The target is the N-terminal domain-containing DjlA co-chaperone protein from Bacteroidota, and the sequence used here may be just one of its domains. The binding site is mostly helical, with hydrophobic and aromatic side chains set among several acidic ones.

Target sequence: MTDKERLYEHMGELIYAIAMADGKIQKEEQDAIDEILKNHKWASNIKWSFDYEKEHHHTVREVYHKVMSYCIAHGPSEEYVEFVDVMIRVADASNGIDEDEYALINEFSYKLSEHFQGDLDKLH

The binder is an antibody Fv with a heavy chain (HC) and a light chain (LC).

Starting binder: VH: QVQLVQSGAEVKKPGASVKVSCKASGYTLKLGVLNWMRQAPGQGLEWMGWILYNSGTTTYADKFQGRVTFTLDTSISTAYMELSRLRSDDTAVYYCARGTGVFRIGDPLPIWGQGTLVTVSS VL: DVVMTQSPLSLPVTLGQPASISCRSSQSLYLSDDVYLLHWYLQKPGQSPQLLIYEASNRFSGVPDRFSGSGSGTDFTLKISRVEAEDVGVYYCMQAPHRRHTFGQGTKLEIK

The predicted pose of the binder on its target:
């Protein structure tokens, strides 16, 4: 399995964590997830990991920490901007970003930016 | 060397609306937040809300909910703040501000526009 | 919303003497690890605010080392070891870990 394939499996895990932050996946969030997957090069990896987490009922915090630990250990990646964008799009899908979703997105973006700020700036 | 350049001062009558622009130069916003603040004469800074650059999602302070709208025109790297049903106590300098990161959504704000004085008088 | 309370609101200081400004929040400003999203700004007369301290204790680029920030949880302090004439202005704290950001009321520093 390539580093890219594993990265996009972690995107699926992040989508799960954001969508399940309040204990259930709302229809608007599911519609946003479906749109993200439409024509995505890595859709199968994203969907597989999202479905795996959904079927195994892992806690949101467990899934989030797993992804965070992976990203910190594996260094900078241009995909982290996409991860934040995807989390925002899913969180915003129903009634805008609630406090629990904001906290996860804020922590993710802040923690990774401490490690990779210069590299991510170059990508944009 | 990102700069935020705001539109010029405005004089409005009560009941009107004002639309203040905030144009980014030297940088293309891809991700992150733009914050809007105001400062009435002799008063402290007041946070009005933020807009997420990529999705256009907004959060407004309760005080301005229902009267303020933030928008983006990414084709010209410009954000807008529109405040409706103006009252005399809306007289203030209005500021836009943002962080330097394209990734961080809770950034400190080192980059401020020069401010736009809006005067509401009959 | 999180209430940010600054003290004092007016701070006359003799040139060359230290100054200390307190900022208290109604809720914790903790983000993760040892990071607190509490930022300090200085607004000099007739200017836009400028960032001084970010994440409670980090000096922003170009800020003199006579400025320092400290604190955790809900209690934060900005200190100036020796006040200079250019330090005149209004100091604000701002919280960012909560969705709706808020400023303190401001502390006006003047040379007496």
């Amino acid at each position: 399995m390539t580093d890219k394939e594993r990265l996009y499996e972690h995107m699926g895990e992040l989508i799960y964590a954001i969508a399940m932050a309040d204990g259930k996946i709302q229809k608007e969030e599911q519609d946003a997830i479906d749109e993200i997957l439409k024509n995505h090069k890595w859709a199968s990896n994203i969907k597989w990991s999202f479905d795996y987490e959904k079927e195994h009922h892992h806690t949101v915090r467990e899934v989030y920490h797993k992804v965070m630990s992976y990203c910190i250990a594996h260094g900078p990646s241009e995909e982290y901007v996409e991860f934040v964008d995807v989390m925002i799009r899913v969180a915003d899908a129903s009634n805008g970003i609630d406090e629990d979703e904001y906290a996860l997105i804020n922590e993710f973006s802040y923690k990774l930016s401490e490690h990779f700020q210069g590299d991510l700036d170059k990508l944009h | 060397q990102v700069q935020l350049v705001q539109s010029g001062a405005e004089v409005k009558k009560p009941g009107a609306s004002v639309k203040v622009s905030c144009k980014a130069s030297g940088y293309t916003l891809k991700l992150g937040v733009l914050n809007w603040m105001r400062q009435a004469p002799g008063q402290g800074l007041e946070w009005m809300g933020w807009i997420l650059y990529n999705s256009g999602t907004t959060t407004y302070a309760d005080k301005f909910q229902g009267r303020v709208t933030f928008t983006l025109d990414t084709s010209i790297s410009t954000a807008y703040m529109e405040l409706s049903r103006l009252r005399s106590d809306d007289t203030a300098v209005y500021y836009c501000a943002r962080g330097t990161g394209v990734f961080r959504i809770g950034d400190p704000l080192p980059i401020w526009g020069q401010g736009t004085l809006v005067t509401v008088s009959s | 919303d999180v209430v940010m309370t600054q003290s004092p609101l007016s701070l006359p200081v003799t040139l060359g003497q230290p100054a200390s400004i307190s900022c208290r929040s109604s809720q914790s400003l903790y983000l993760s690890d040892d990071v607190y999203l509490l930022h300090w700004y200085l607004q000099k007369p007739g200017q836009s605010p400028q960032l001084l301290i970010y994440e409670a204790s980090n000096r922003f680029s170009g800020v003199p080392d006579r400025f320092s920030g400290s604190g955790s949880g809900t209690d934060f302090t900005l200190k100036i070891s020796r006040v200079e004439a250019e330090d005149v202005g209004v100091y604000y704290c701002m919280q960012a870990p909560h969705r709706r950001h808020t400023f303190g009321q401001g502390t006006k520093l003047e040379i007496k």

All structures and outcomes are computed rather than measured, with each mutation's effect inferred from the predicted interface. Numbering runs sequentially along each chain and follows no antibody scheme. Binder residues carry an HC or LC label, and numbered residues without one belong to the target. Each mutant is built on, and compared with, the best design so far, called the template.

At the start, the third HC loop lays HC Phe103, HC Arg104 and HC Ile105 against the helices, while the second reaches Asp85 and Asp92. The first LC loop meets Tyr110 and forms a salt bridge from LC Asp33 to Lys111. The third lies beside Ile97, Glu99 and Tyr102.

Swap in HC Leu31→His, in the first HC loop, and the Fv ends up a stronger binder by prediction. Both side chains rest against Val81, so the contacts do not explain the gain. Histidine may suit a partly exposed spot, since its ring can pack while its nitrogens face water. This mutant becomes the template.

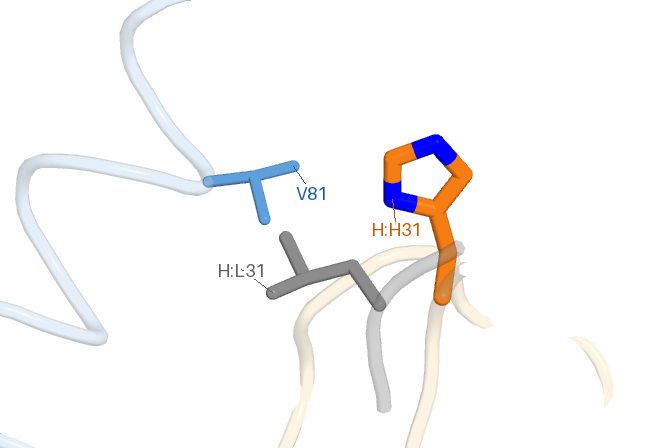
HC Leu31→His beside Val81, with the old side chain in gray, the new one in orange and the target in blue. These views use one predicted model apiece and draw its polar contacts as dashes; the discussion ignores those that don't recur across predictions.

The LC Glu55→Trp mutant, altered in the second LC loop, is predicted to bind less tightly than the template. Glutamate touches Tyr110 and hydrogen-bonds to it, although it sits near the similarly charged Glu114. Tryptophan removes that charge and still touches Tyr110, but the hydrogen bond goes, and HC Ile105 loses contact with Asn106. The bulky ring may disturb the surrounding fit. Glutamate stays.

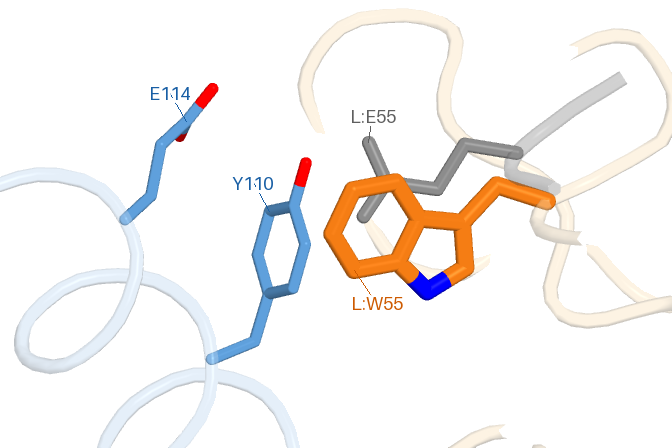
LC Glu55→Trp with Tyr110 and Glu114.

If LC Leu37→Met is made in the first LC loop, the binder is expected to bind equally well. Leucine only grazes Asn106, and methionine finds no lasting partner. HC Arg104 loses its packing against Ser113, and LC Glu55 its hydrogen bond to Tyr110, which suggests that this bond alone is worth little. The template is unchanged.

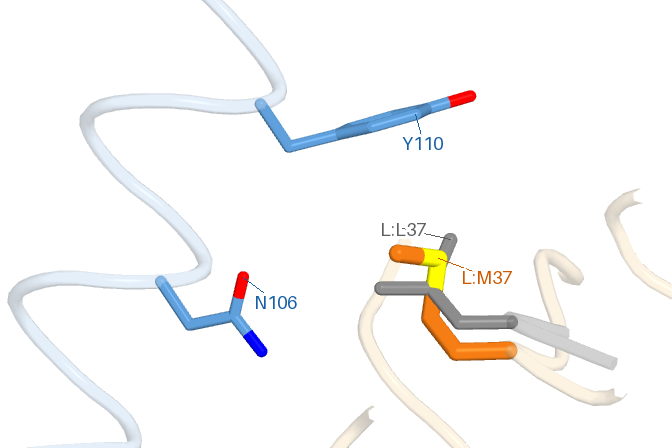
LC Leu37→Met with Asn106 and Tyr110.

With LC Arg99→Asp, in the third LC loop, predicted affinity decreases. Arginine lies along Ile97 and Tyr102 and donates a hydrogen bond to the Ile97 backbone. The short aspartate keeps only the Tyr102 contact and brings a negative charge close to Glu99. Repulsion and reduced packing are both plausible causes, and the mutation is dropped.

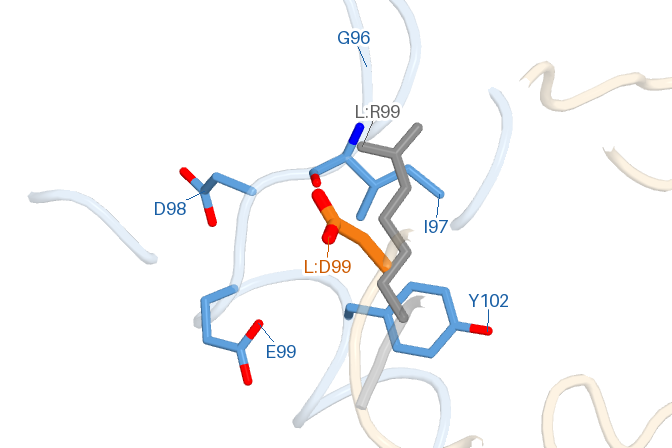
LC Arg99→Asp with Ile97, Asp98, Glu99 and Tyr102.

Swap in HC Tyr27→Phe, in the first HC loop, and the modelled binding ends up much like the template's. Tyrosine leans on His124, the last residue of the target, whereas phenylalanine, lacking the hydroxyl, makes no consistent contact. This peripheral interaction seems to contribute little. Tyrosine is retained.

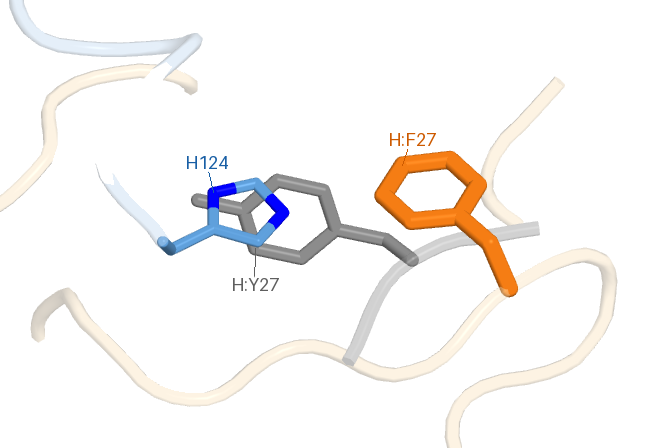
HC Tyr27→Phe with His124.

The HC Thr100→Ser mutant, altered in the third HC loop, is computed to bind about as tightly as the template. Threonine just brushes Gln117, and serine just brushes Asp121. With so little contact either way, removing a methyl group probably changes nothing important, and the template stands.

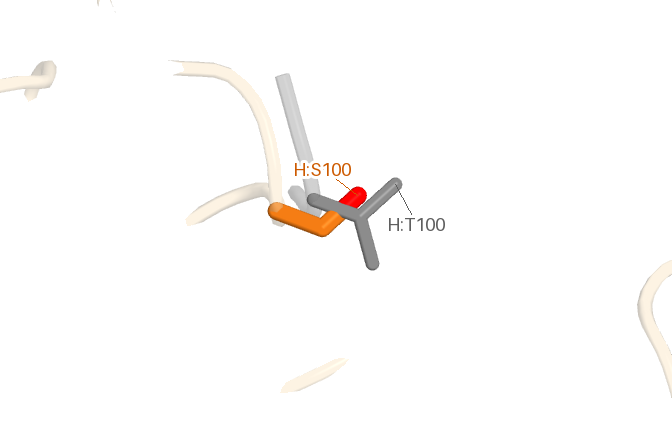
HC Thr100→Ser, with no target residue near enough to be drawn.

If HC Val102→Pro is made in the same loop, the binder is predicted to do equally well. Valine touches Leu120, while proline has no stable contact, and LC Glu55 also disengages from Tyr110. Either these contacts are minor or proline's stiffer backbone offsets their loss. Valine remains.

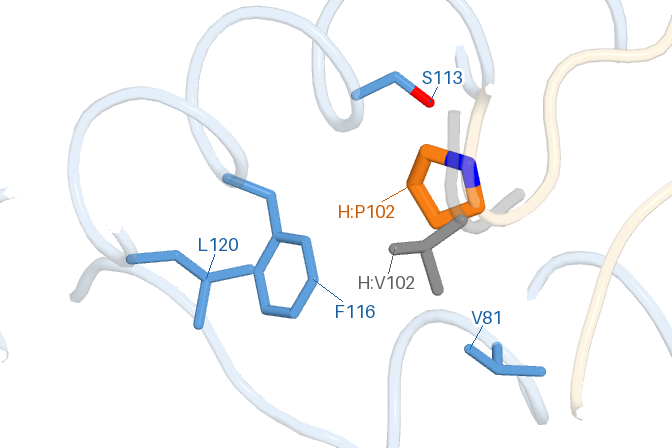
HC Val102→Pro with Val81, Ser113, Phe116 and Leu120.

In the case of HC Thr57→Leu, in the second HC loop, predicted affinity stays put. Threonine sits against Ile88, and the longer leucine reaches Arg89 as well. Touching more of the target does not necessarily improve a design, and the mutation is not carried forward.

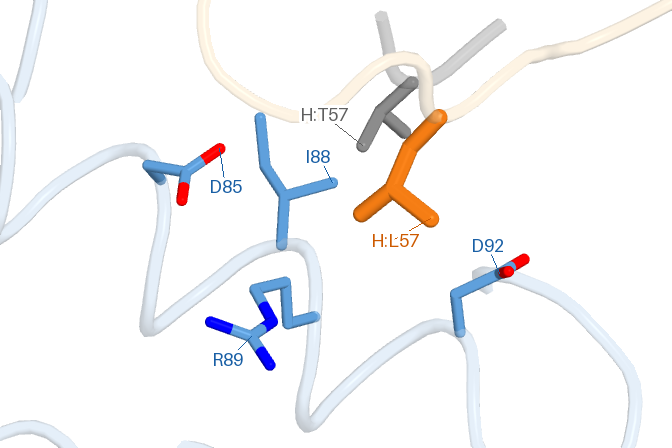
HC Thr57→Leu with Asp85, Ile88, Arg89 and Asp92.

Swap in HC Ile105→Gln, in the third HC loop, and the result is a weaker predicted binder. Isoleucine nestles against Tyr102, Asn106 and the target's own Ile105, while its backbone hydrogen-bonds to Ser109. Glutamine keeps Tyr102, reaches Ile88 and also bonds to Ser109, but gives up target Ile105 and Asn106. Tyr110 trades its contacts with LC Glu55 for bonds to the backbone of HC Gly106 and HC Asp107. These new polar contacts apparently cannot replace a well-fitted hydrophobic side chain, so isoleucine stays.

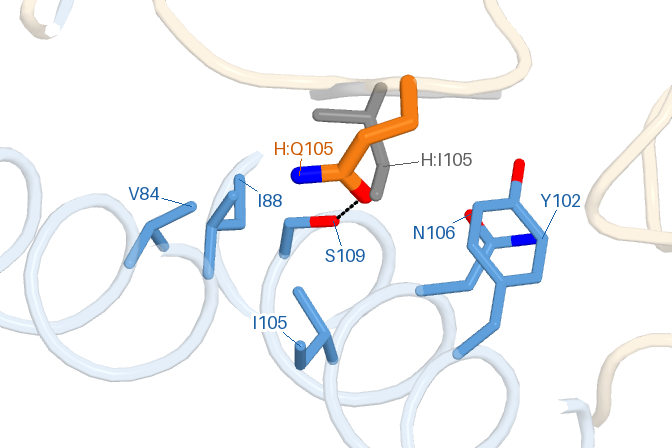
HC Ile105→Gln with target residues Ile88, Tyr102, Ile105, Asn106 and Ser109.

The neighbouring HC Arg104→Asn mutant is expected to bind about as tightly as the template. Arginine stretches across Tyr110 and Ser113, and asparagine replaces that packing with a hydrogen bond to Ser113. The even exchange suggests that a positive charge is not required here. The template keeps arginine.

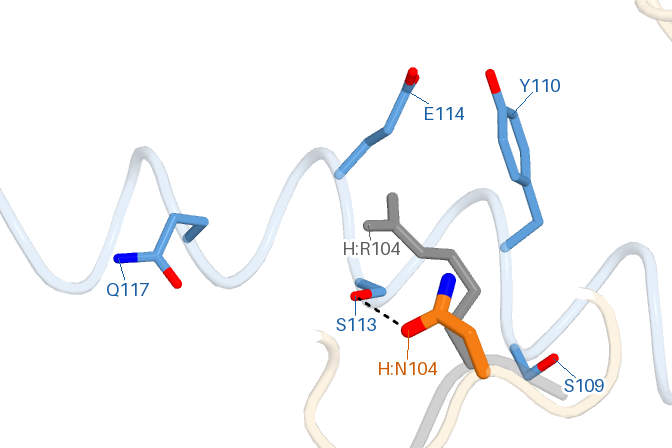
HC Arg104→Asn with Ser109, Tyr110, Ser113 and Glu114.

If HC Phe103→Ile is made, also in the third HC loop, the binder is predicted to bind better. Phenylalanine covers Tyr80, Val81, Val84, Ser109 and Leu112. Isoleucine keeps Val81 and Leu112 and picks up Leu120. Elsewhere, HC Trp50 comes against Ile97, and LC Glu55 lets go of Tyr110. A smaller aliphatic side chain may let the binder settle more comfortably on this hydrophobic patch. This mutant, which also carries HC His31, becomes the template.

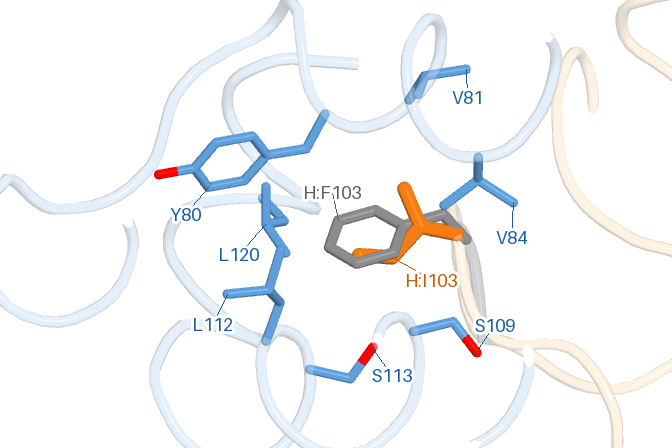
HC Phe103→Ile with Tyr80, Val81, Val84, Leu112 and Leu120.

With HC Ser55→Lys in the second HC loop and LC His101→Phe in the third LC loop, predicted affinity falls sharply. Serine hydrogen-bonds to Asp85. Lysine might seem a natural partner for that acid, but it merely rests against it and puts a positive charge near Arg89. At LC position 101, either ring only skims Tyr102. Meanwhile HC Ile103 shifts from Leu120 to Val84, and LC Glu55 regains Tyr110. Repulsion from Arg89 is a reasonable suspect, but neither mutation is tested alone. Both are discarded.

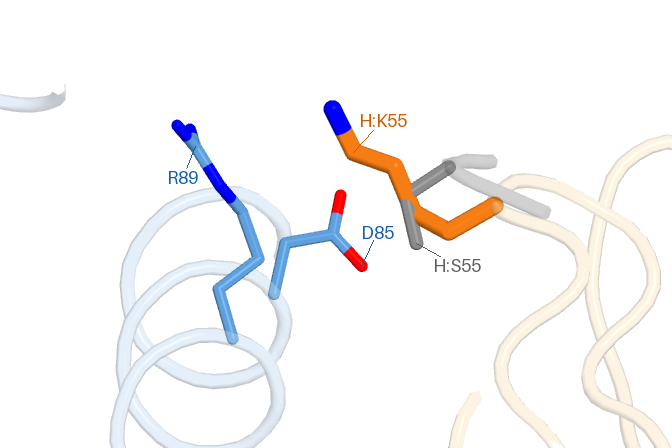
HC Ser55→Lys with Asp85 and Arg89.

Swap in HC Thr100→Asn and HC Ile105→His together, and the Fv ends up a far weaker binder by prediction. HC position 100 remains at the fringe, near Asp121. Histidine preserves the Tyr102 contact and the backbone bond to Ser109 but loses target Ile105 and Asn106. The backbone of LC Ala96 also loses its bonds to Tyr102 and Asn106, although HC His31 regains Val81. The resemblance to the glutamine mutant points toward HC position 105, without clearing the asparagine. Neither mutation is kept.

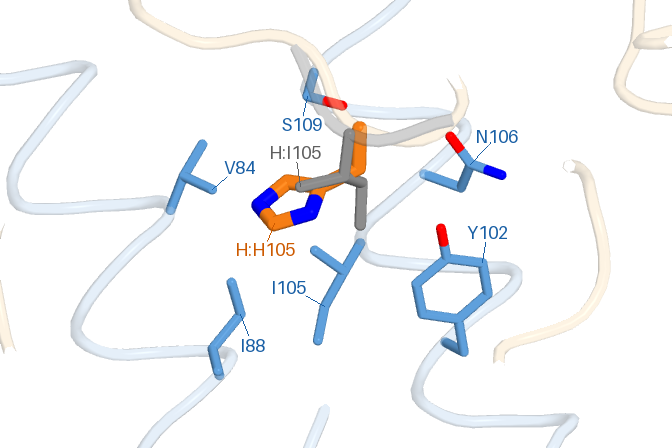
HC Ile105→His with target residues Tyr102, Ile105, Asn106 and Ser109.

The mutant combining HC Ile103→Leu and LC Arg99→Lys is modelled as binding about as tightly as the template. Leucine keeps isoleucine's partners and adds Tyr80, Val84 and Ser109, and HC His31 again meets Val81. Lysine retains Tyr102 and the bond to the Ile97 backbone, but no longer packs against Ile97 or bonds through its own backbone to Glu99. Both conservative mutations may be neutral, or their effects may cancel. The template is unchanged.

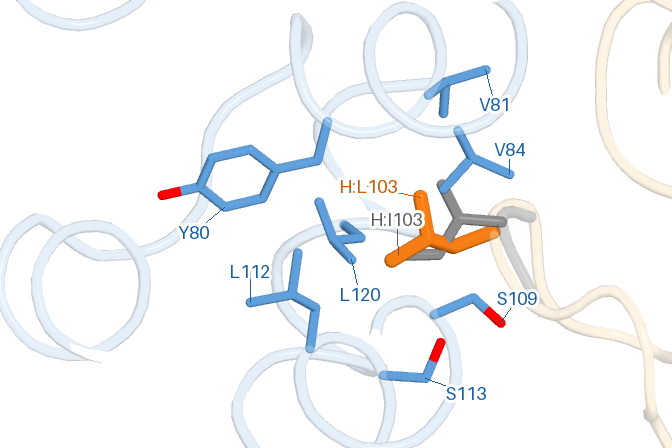
HC Ile103→Leu with Tyr80, Val81, Val84, Ser109, Leu112 and Leu120.

If LC Ala96→Thr and LC Arg99→Leu are made together in the third LC loop, the binder is predicted to bind better. Threonine keeps alanine's backbone bonds to Tyr102 and Asn106. Leucine gives up arginine's hydrogen bond to Ile97, yet still lies against Ile97 and Tyr102 and keeps the backbone bond to Glu99. Elsewhere, HC His31 touches Val81, while HC Leu52 and HC Ser55 lose their contacts with Asp85. Nonpolar packing at LC position 99 may therefore matter more than positive charge, though the gain cannot be assigned to either mutation alone. Both are carried forward.

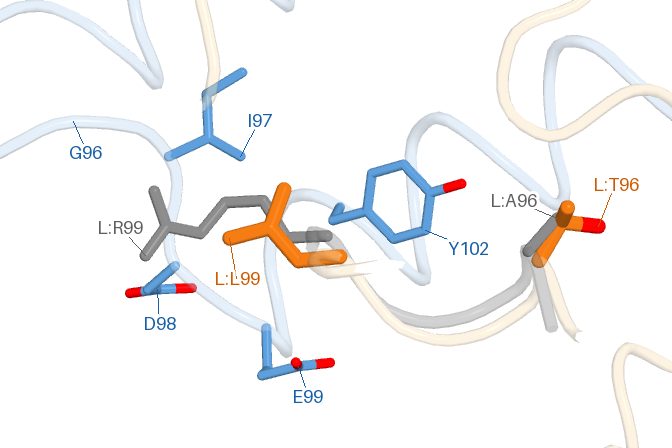
LC Ala96→Thr and LC Arg99→Leu with Ile97, Asp98, Glu99 and Tyr102.

This last mutant is the best overall. It carries HC Leu31→His, HC Phe103→Ile, LC Ala96→Thr and LC Arg99→Leu, and is predicted to bind far better than the starting binder, with a confidently modelled interface.

Final binder: VH: QVQLVQSGAEVKKPGASVKVSCKASGYTLKHGVLNWMRQAPGQGLEWMGWILYNSGTTTYADKFQGRVTFTLDTSISTAYMELSRLRSDDTAVYYCARGTGVIRIGDPLPIWGQGTLVTVSS VL: DVVMTQSPLSLPVTLGQPASISCRSSQSLYLSDDVYLLHWYLQKPGQSPQLLIYEASNRFSGVPDRFSGSGSGTDFTLKISRVEAEDVGVYYCMQTPHLRHTFGQGTKLEIK

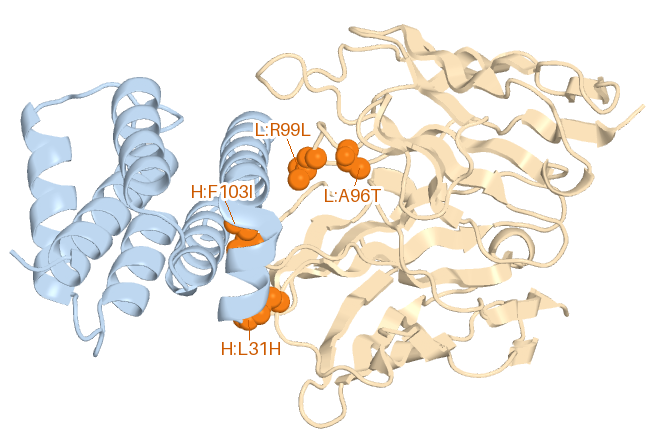
The whole final complex, with the target in pale blue, the binder in pale orange and the side chains that differ from the start as orange spheres.

Against this target, the predictions favor an interface carried by medium-sized aliphatic side chains. HC position 103 does better with isoleucine than phenylalanine against Tyr80, Val81, Leu112 and Leu120, and leucine appears acceptable. HC position 105 favors isoleucine against Tyr102, target Ile105 and Asn106. At LC position 99, a side chain that spans Ile97 and Tyr102 is favored, with leucine doing best when paired with LC Thr96. Histidine is preferred to leucine at HC position 31, near Val81. Backbone hydrogen bonds to Glu99, Tyr102, Asn106 and Ser109 accompany this packing, as does the salt bridge from LC Asp33 to Lys111, whose importance is untested.

The single mutations tried at HC positions 27, 57, 100, 102 and 104 and LC position 37 make little predicted difference. The predictions argue against a polar replacement for HC Ile105, an acid at LC position 99 beside Glu99, and tryptophan at LC position 55. They also disfavor the pairing of LC Phe101 with HC Lys55, which brings a positive charge close to Arg89.